# Designing a minibinder against an HD domain-containing protein

Target, an HD domain-containing protein from the Terrabacteria group: VPDSSLCKKATELVLELSPKFLFNHCLRTYKFGGLLAQREAMKFDPELFYLGAIFHDLGLTERCDHGHSFEVDSANAADEFLTHHGYPKEKIDIVREAIVLHTSVLAEEKQPEIALVHFGAGFDVGAFH

Starting minibinder, 63 residues: MKSYILYSELKKFYKEYRKNSSEEATKELHKEFLEVMKEKGVNAKNMTFRKFKKLLMIMLYSQ

Predicted structure:
């Protein structure tokens, strides 16, 4: 977890809302993406990447499921939280895009934080073997 | 707190999923899951096949 008050609060929310196995998947998304970034010498904003990773499956939770795709419901939940905490709009948009695209190969063409959430989440569920 | 029941039942379907994770078999499990949720009075109308499969895949690699 990045050393930031915002990231700590985000972690607390996701842990509260998610069953344990789902929360752990989101943490491993950050860990696996970080290992890839280290191996490939990628530069990235740790806070943006972490927020994308930790929020990316919130739409699978009862509280955040509003009947849209789980990617969209996850992105909307993240947006609400980050907006409430005064996070800059341009950064919120990056986090939203990372979440919306995390199941799409299109993420591979995007900035590091977006690509890393995609790779970390996919690697955790065996999508890149 | 319907999510407690939903995830408890999901674990039972995970056991069948890991035996045969083909698309066809998983679609049948999804239909059966929805029937069980209806019988238990749990609203699962938003549990699409994509969500069901994603959760089963996460469970598979979390074990």
């Amino acid at each position: 977890v990045p050393d930031s008050s915002l990231c700590k609060k985000a972690t607390e929310l996701v842990l509260e809302l998610s069953p344990k196995f789902l929360f752990n998947h989101c943490l491993r998304t950050y860990k696996f993406g970080g290992l890839l970034a280290q191996r490939e010498a990628m530069k990235f904003d740790p806070e943006l990447f972490y927020l994308g990773a930790i929020f990316h499956d919130l739409g699978l939770t009862e509280r955040c499921d509003h009947g849209h795709s789980f990617e969209v419901d996850s992105a909307n939940a993240a947006d609400e939280f980050l907006t409430h905490h005064g996070y800059p709009k341009e950064k919120i948009d990056i986090v939203r895009e990372a979440i919306v695209l995390h199941t799409s190969v299109l993420a591979e063409e995007k900035q590091p934080e977006i690509a890393l959430v995609h790779f970390g989440a996919g690697f955790d569920v065996g999508a890149f073997h | 707190m319907k999510s407690y029941i939903l995830y408890s039942e999901l674990k039972k379907f995970y056991k069948e999923y890991r035996k045969n994770s083909s698309e066809e078999a998983t679609k049948e499990l999804h239909k059966e899951f929805l029937e069980v949720m209806k019988e238990k009075g749990v609203n699962a109308k938003n549990m699409t096949f994509r969500k069901f499969k994603k959760l089963l895949m996460i469970m598979l690699y979390s074990q």

The binding site on the target mixes greasy and charged surface. Phe21, Leu22, Leu60, Phe70 and Val125 offer hydrophobic contacts. Around them sit the acidic residues Asp57, Glu62, Asp65, Glu71 and Asp124, with the basic Arg28 at one side.

The binder meets this site mainly with helix 1 and helix 3. In the starting model, Ser3 and Tyr7 on helix 1 reach the target's Glu62, Pro19, Phe21 and Leu60. On helix 3, Arg50, Lys51 and Lys54 pair with the target's Glu71, Asp65 and Asp57, while Leu55, Ile58 and Met59 cover Phe21.

Structures and outcomes alike are computed, not measured: each mutation's effect comes from comparing the interface scores a structure prediction model gives the designs. Each round changes the template, meaning the best design so far, and a mutation is kept only if it improves on that template.

## 1. Methionine in place of Tyr7

This mutation is predicted to be neutral, and the template stays as it is. In the template, Tyr7 on helix 1 touches the target's Pro19 and Phe21 and hydrogen-bonds to the backbone of Leu60. Methionine keeps only the Phe21 contact. Its flexible, hydrophobic side chain probably makes up for much of what is lost.

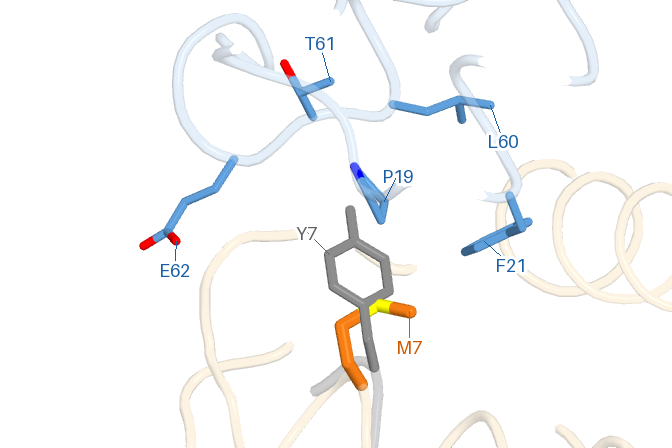
Methionine (orange) in place of Tyr7 (gray), with the target's Pro19, Phe21, Leu60, Thr61 and Glu62 in blue. Only one of the repeated predictions is pictured each time, with dashes for its possible hydrogen bonds; the text counts only contacts that most of the models share.

## 2. Methionine in place of Leu55, glutamate in place of Ser62

Together these helix 3 mutations are predicted to weaken binding, so neither is kept. Met55 still touches the target's Leu60 but not Phe21. Glu62 gains a salt bridge with Arg28, a hydrogen bond to Asn24 and contact with Phe21, where Ser62 had only a hydrogen bond to Arg28. Meanwhile the binder's Tyr7 loses Phe21 and its bond to Leu60. Those losses may outweigh the new salt bridge, but the pair can't be separated here.

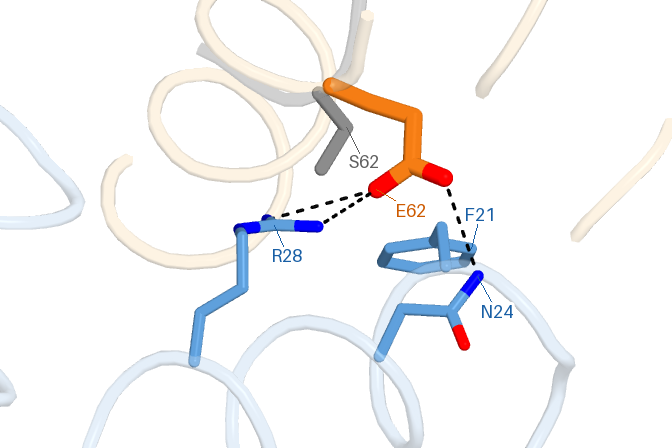
Glutamate in place of Ser62, with the target's Phe21, Asn24 and Arg28.

## 3. Lysine in place of Tyr7, glutamate in place of Lys54

Predicted binding is much weaker with this pair, and the template is unchanged. Lys54, on helix 3, forms a salt bridge with the target's Asp57 and a hydrogen bond to His102. Glu54 loses both and puts a negative charge near Asp57, while Lys7 keeps Pro19 but not Phe21 or the Leu60 bond. Repulsion between like charges is a likely contributor, though the round doesn't divide the damage between the two mutations.

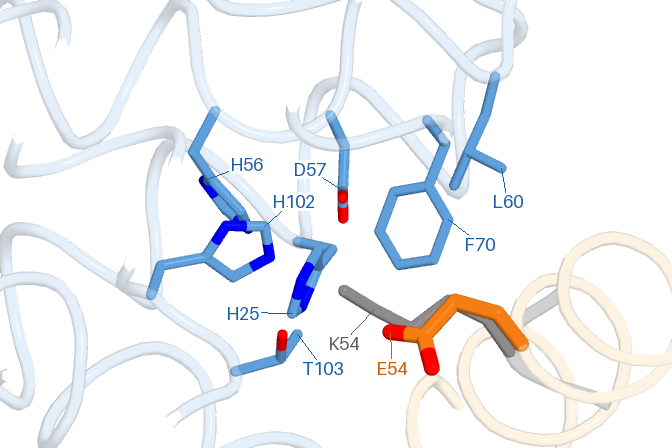
Glutamate in place of Lys54, with the target's His25, His56, Asp57, Leu60, Phe70, His102 and Thr103.

## 4. Glutamate in place of Lys51

This single mutation is predicted to destabilize the complex severely, and it is dropped. Lys51 on helix 3 lies against the target's Leu60 and Phe70 and forms a salt bridge with Asp65. Glu51 keeps the hydrophobic contacts but loses the salt bridge. A negative charge probably suits this acidic part of the target badly.

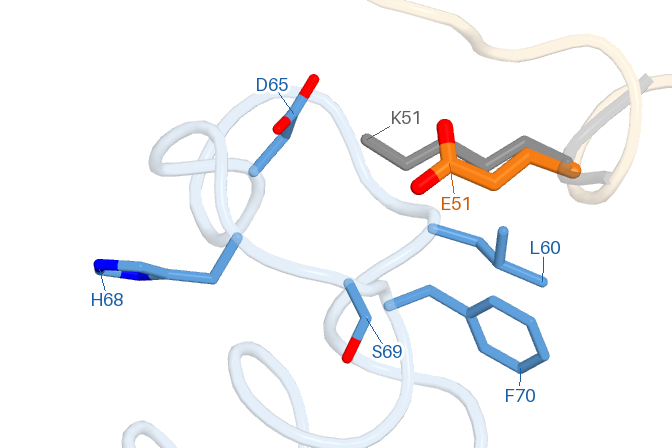
Glutamate in place of Lys51, with the target's Leu60, Asp65, His68, Ser69 and Phe70.

## 5. Isoleucine in place of Met59

Here the mutation is predicted to strengthen binding, and Ile59 joins the template. Both side chains touch the target's Phe21 from helix 3, so the direct contact hardly changes. The binder's Lys11, on helix 1, now reaches Phe21 as well. A more compact, branched hydrophobic side chain may simply fit better here.

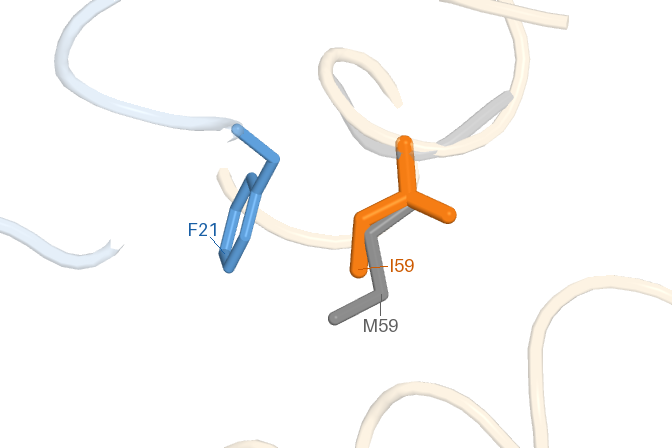
Isoleucine in place of Met59, with the target's Phe21.

## 6. Glutamate in place of Tyr4, alanine in place of Tyr61

The pair is predicted to be beneficial, and both mutations enter the template. Position 4, on helix 1, has no steady contact with the target before or after. Near the end of helix 3, Tyr61 touches the target's Val125 and Gly126, while the much smaller Ala61 touches Asp124 instead. Ile58 also gains contact with Leu22. Removing the bulky ring may let the helix settle differently, but the gain belongs to the pair, and neither mutation is tested alone.

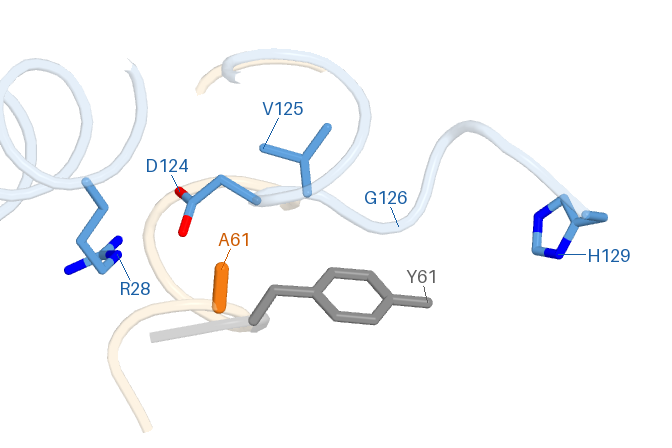
Alanine in place of Tyr61, with the target's Arg28, Asp124, Val125, Gly126 and His129.

## 7. Tryptophan in place of Tyr7

Predicted binding is about the same, so Tyr7 remains in the template. Tryptophan keeps the contacts with the target's Pro19 and Phe21 but loses the hydrogen bond to the backbone of Leu60. Its large aromatic surface probably compensates for that bond.

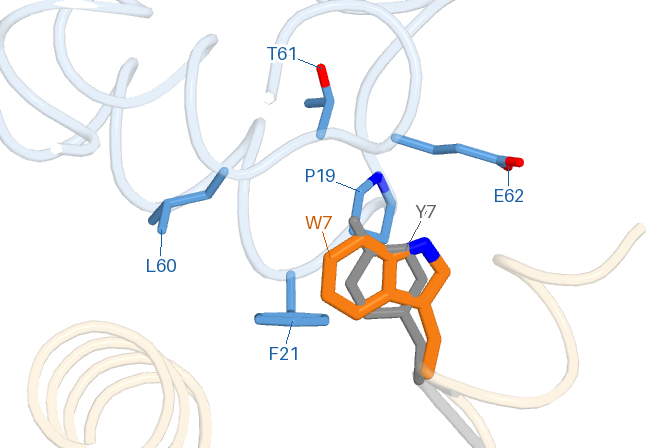
Tryptophan in place of Tyr7, with the target's Pro19, Phe21, Leu60, Thr61 and Glu62.

## 8. Lysine in place of Ile59

This mutation is predicted to be deleterious, and Ile59 stays. Lys59 still touches the target's Phe21, but Lys11 loses its own contact there and Ser3 no longer lies against Glu62. A charged side chain is likely a poorer partner for an aromatic ring than isoleucine is.

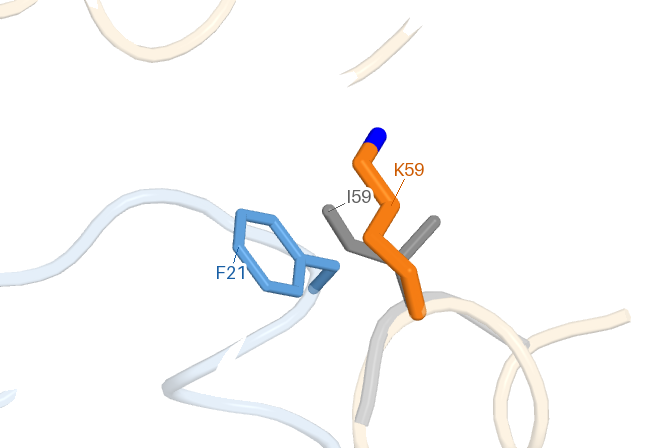
Lysine in place of Ile59, with the target's Phe21.

## 9. Valine in place of Ile59

Valine too is predicted to weaken binding, leaving the template as it was. It keeps the contact with the target's Phe21. On helix 1, however, Ser3 loses its hydrogen bond and contact with Glu62, and Tyr7 loses Pro19; a new backbone hydrogen bond from Met1 to Glu62 doesn't offset this. Valine is smaller than isoleucine, so it may fill the space less well.

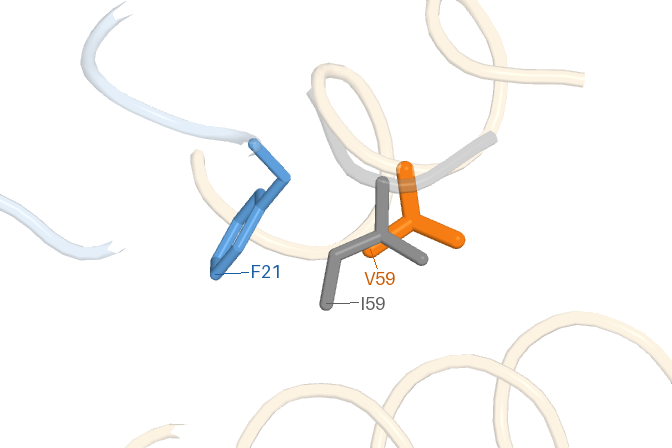
Valine in place of Ile59, with the target's Phe21.

## 10. Glutamate in place of Leu55, serine in place of Met57

Predicted binding is much weaker, and the template keeps Leu55 and Met57. Glu55 loses the target's Phe21 while still touching Leu60. Ser57 keeps contact with Val125, though with a smaller, more polar side chain. Both changes give up hydrophobic character on helix 3, a plausible cause, but their shares can't be told apart.

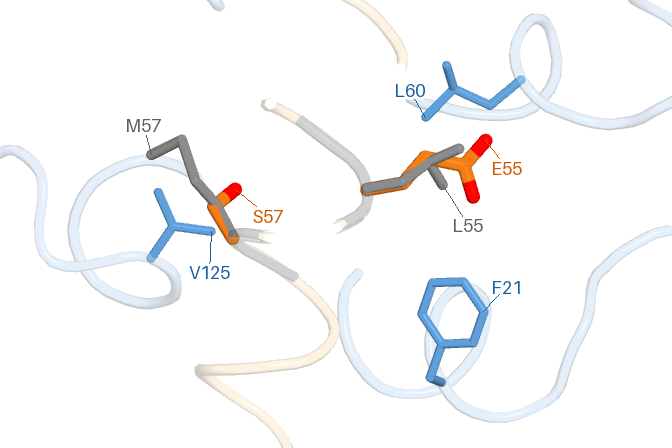
Glutamate in place of Leu55 and serine in place of Met57, with the target's Phe21, Leu60 and Val125.

## 11. Lysine in place of Glu28

The swap is predicted to be neutral and isn't carried forward. Position 28, on helix 2, has no steady contact with the target with either residue. Even a full reversal of charge seems to matter little this far from the interface.

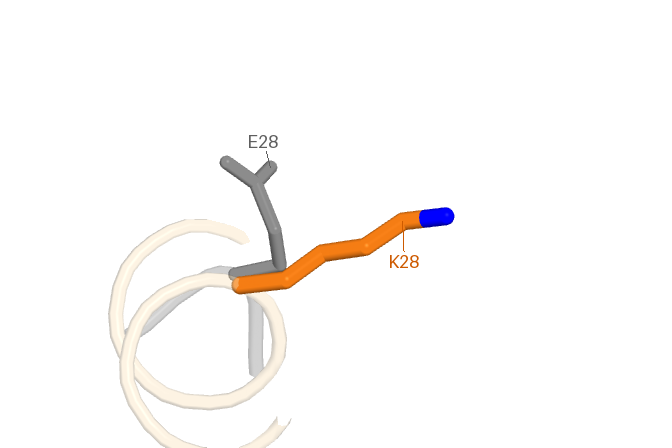
Lysine in place of Glu28, with no target residue close enough to be drawn.

## 12. Leucine in place of Ile58

Despite its modest chemistry, this mutation is predicted to destabilize the complex strongly, and Ile58 stays. In the template, Ile58 on helix 3 touches the target's Phe21, Leu22 and His25. Leu58 loses Leu22, while Lys11 loses Phe21 and Ala61 loses Asp124. The two side chains are equally greasy and alike in size, so their different shape is the likelier issue. The contacts alone don't fully explain so large a drop.

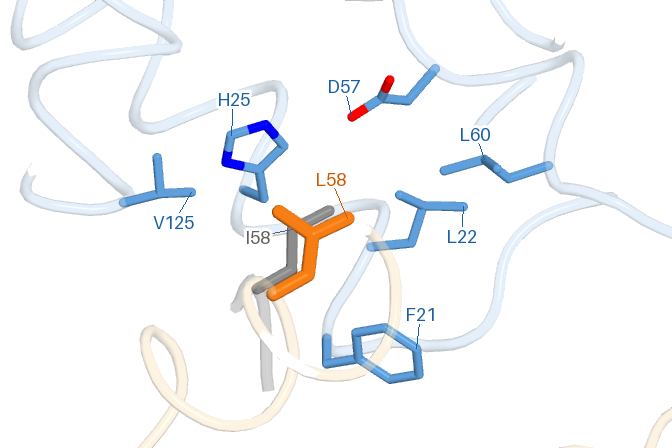
Leucine in place of Ile58, with the target's Phe21, Leu22, His25, Asp57, Leu60 and Val125.

## 13. Valine in place of Lys2

This change is predicted to make no real difference, and Lys2 remains. At the start of helix 1, either residue makes only marginal contact with the target's Glu62. Lysine's positive charge apparently earns little there.

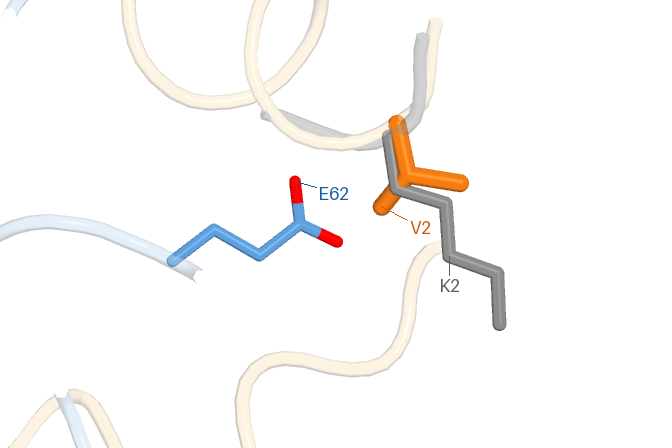
Valine in place of Lys2, with the target's Glu62.

## 14. Aspartate in place of Ser62

Aspartate is predicted to stabilize the complex, and it enters the template. Ser62, near the end of helix 3, has only a hydrogen bond to the target's Arg28. Asp62 forms a salt bridge with Arg28, hydrogen-bonds to Asn24 and touches Phe21; Arg50 also gains contact with Phe70. The opposite charge facing Arg28 is the likely benefit.

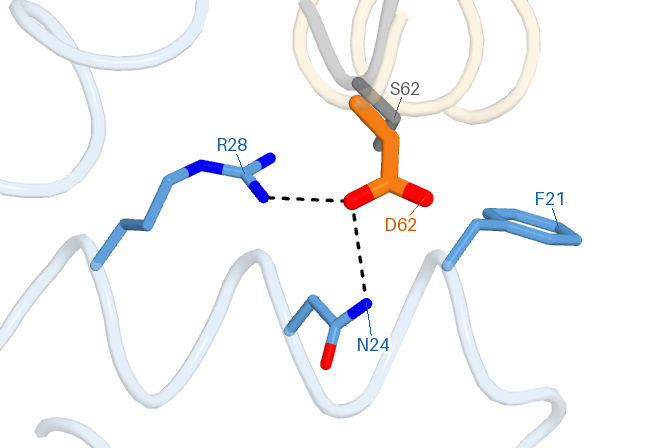
Aspartate in place of Ser62, with the target's Phe21, Asn24 and Arg28.

## 15. Aspartate in place of Tyr7

At this position aspartate is predicted to weaken binding, so Tyr7 stays. Asp7 keeps the target's Pro19 but loses Phe21 and the bond to Leu60's backbone. Ser3 and Lys11 also lose their contacts with Glu62 and Phe21. A small, charged side chain is probably a poor match for this hydrophobic patch.

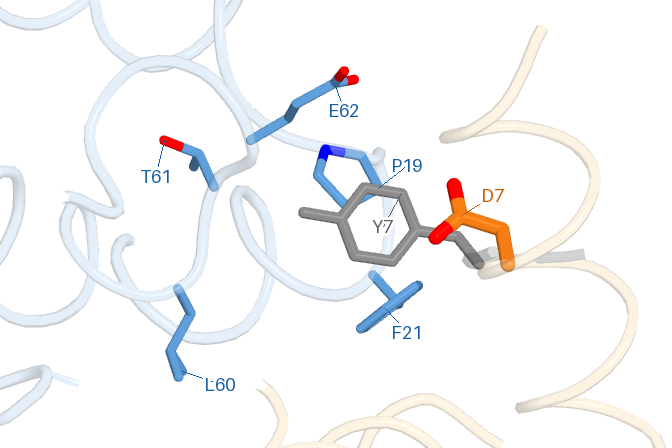
Aspartate in place of Tyr7, with the target's Pro19, Phe21, Leu60, Thr61 and Glu62.

## 16. Methionine in place of Asp62

Predicted binding is far weaker, and the template keeps Asp62. Met62 still touches the target's Phe21, but the salt bridge with Arg28 and the hydrogen bond to Asn24 are gone. A neutral, hydrophobic side chain can't replace the lost charge pairing, which likely accounts for much of the drop.

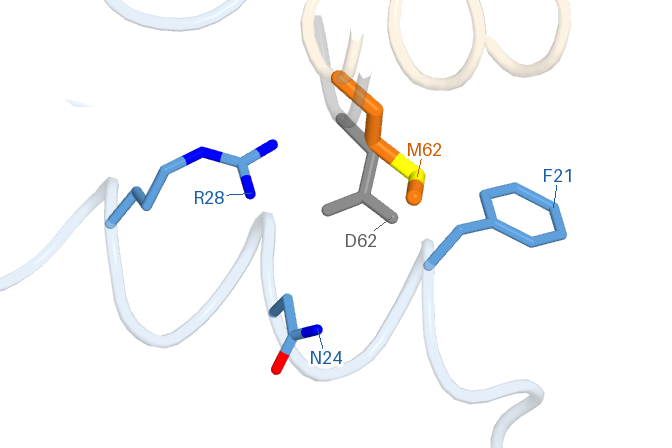
Methionine in place of Asp62, with the target's Phe21, Asn24 and Arg28.

## 17. Glutamine in place of Lys11

Glutamine is predicted to be neutral, and the template stands. Like Lys11, Gln11 touches the target's Phe21 from helix 1. Tyr7 gains a hydrogen bond to the backbone of Glu62, with no clear benefit. The positive charge at position 11 seems dispensable.

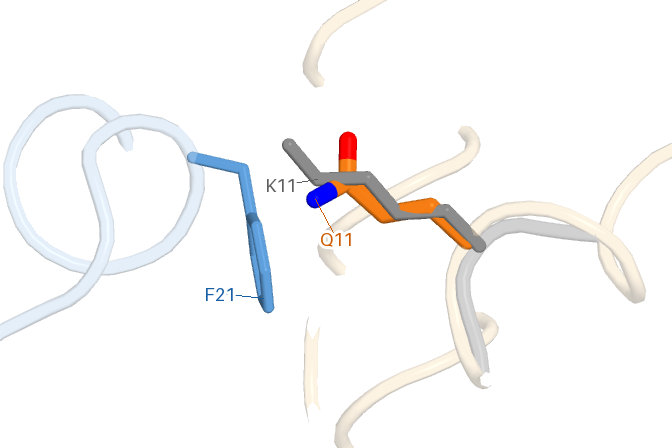
Glutamine in place of Lys11, with the target's Phe21.

## 18. Phenylalanine in place of Leu55

The outcome is a predicted tie, so Leu55 is retained. Phe55 keeps both of leucine's contacts, with the target's Phe21 and Leu60, though Tyr7 loses its bond to Leu60's backbone. Another large hydrophobic side chain seems to serve equally well.

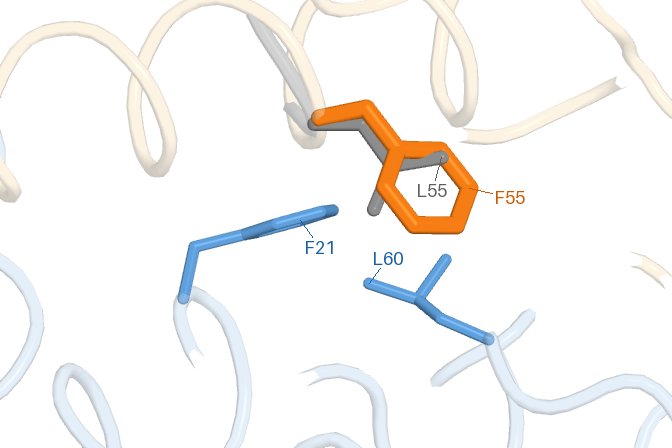
Phenylalanine in place of Leu55, with the target's Phe21 and Leu60.

## The final design

The best design is the template set in round 14. It carries Glu4, Ile59, Ala61 and Asp62, and its predicted binding is far stronger than that of the starting design. The model is confident in the interface, though whether it binds in reality is unknown.

Final minibinder: MKSEILYSELKKFYKEYRKNSSEEATKELHKEFLEVMKEKGVNAKNMTFRKFKKLLMIILADQ

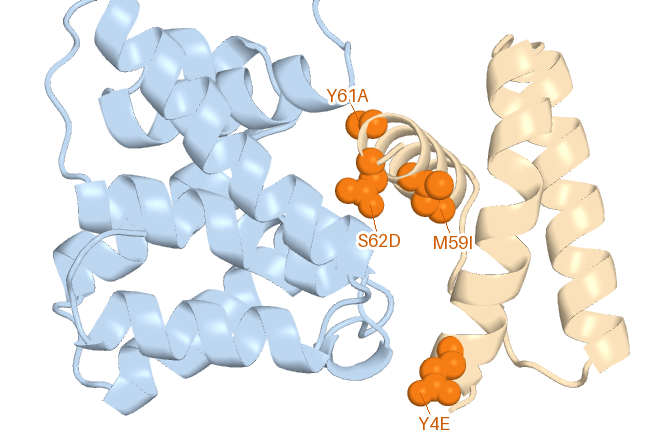
The whole final complex, with the target in pale blue, the binder in pale orange, and the side chains that differ from the start as orange spheres.

## What this target wants from a binder

The predictions favor a helix 3 that is hydrophobic where it meets the target's Phe21 and charged where it meets the charged residues around it. Position 58 favors isoleucine, and even leucine costs a lot. Position 59 also favors isoleucine over methionine, valine or lysine. Position 55 accepts leucine or phenylalanine; glutamate and methionine appear only in losing pairs, so the case against each is less certain.

Charge should complement the target. Lysine at position 51 faces Asp65, and glutamate there is strongly disfavored. Lysine at position 54 faces Asp57 and probably matters for the same reason, although its replacement was tested only alongside a change at Tyr7. Position 62, facing Arg28, favors aspartate over serine and strongly over methionine. Glutamate makes similar contacts there, but was tried only in a losing pair.

On helix 1, position 7 wants a sizeable hydrophobic or aromatic side chain: tyrosine, tryptophan and methionine come out about even, while aspartate is worse. The hydrogen bond to Leu60's backbone therefore looks optional. Alanine at position 61 arrives in a winning pair, so its own value is unsettled. Positions 2, 11 and 28 tolerate the changes tried. Above all, the predictions advise against negative charge beside the target's acidic residues and against charged side chains pressed onto Phe21 from positions 7 and 59.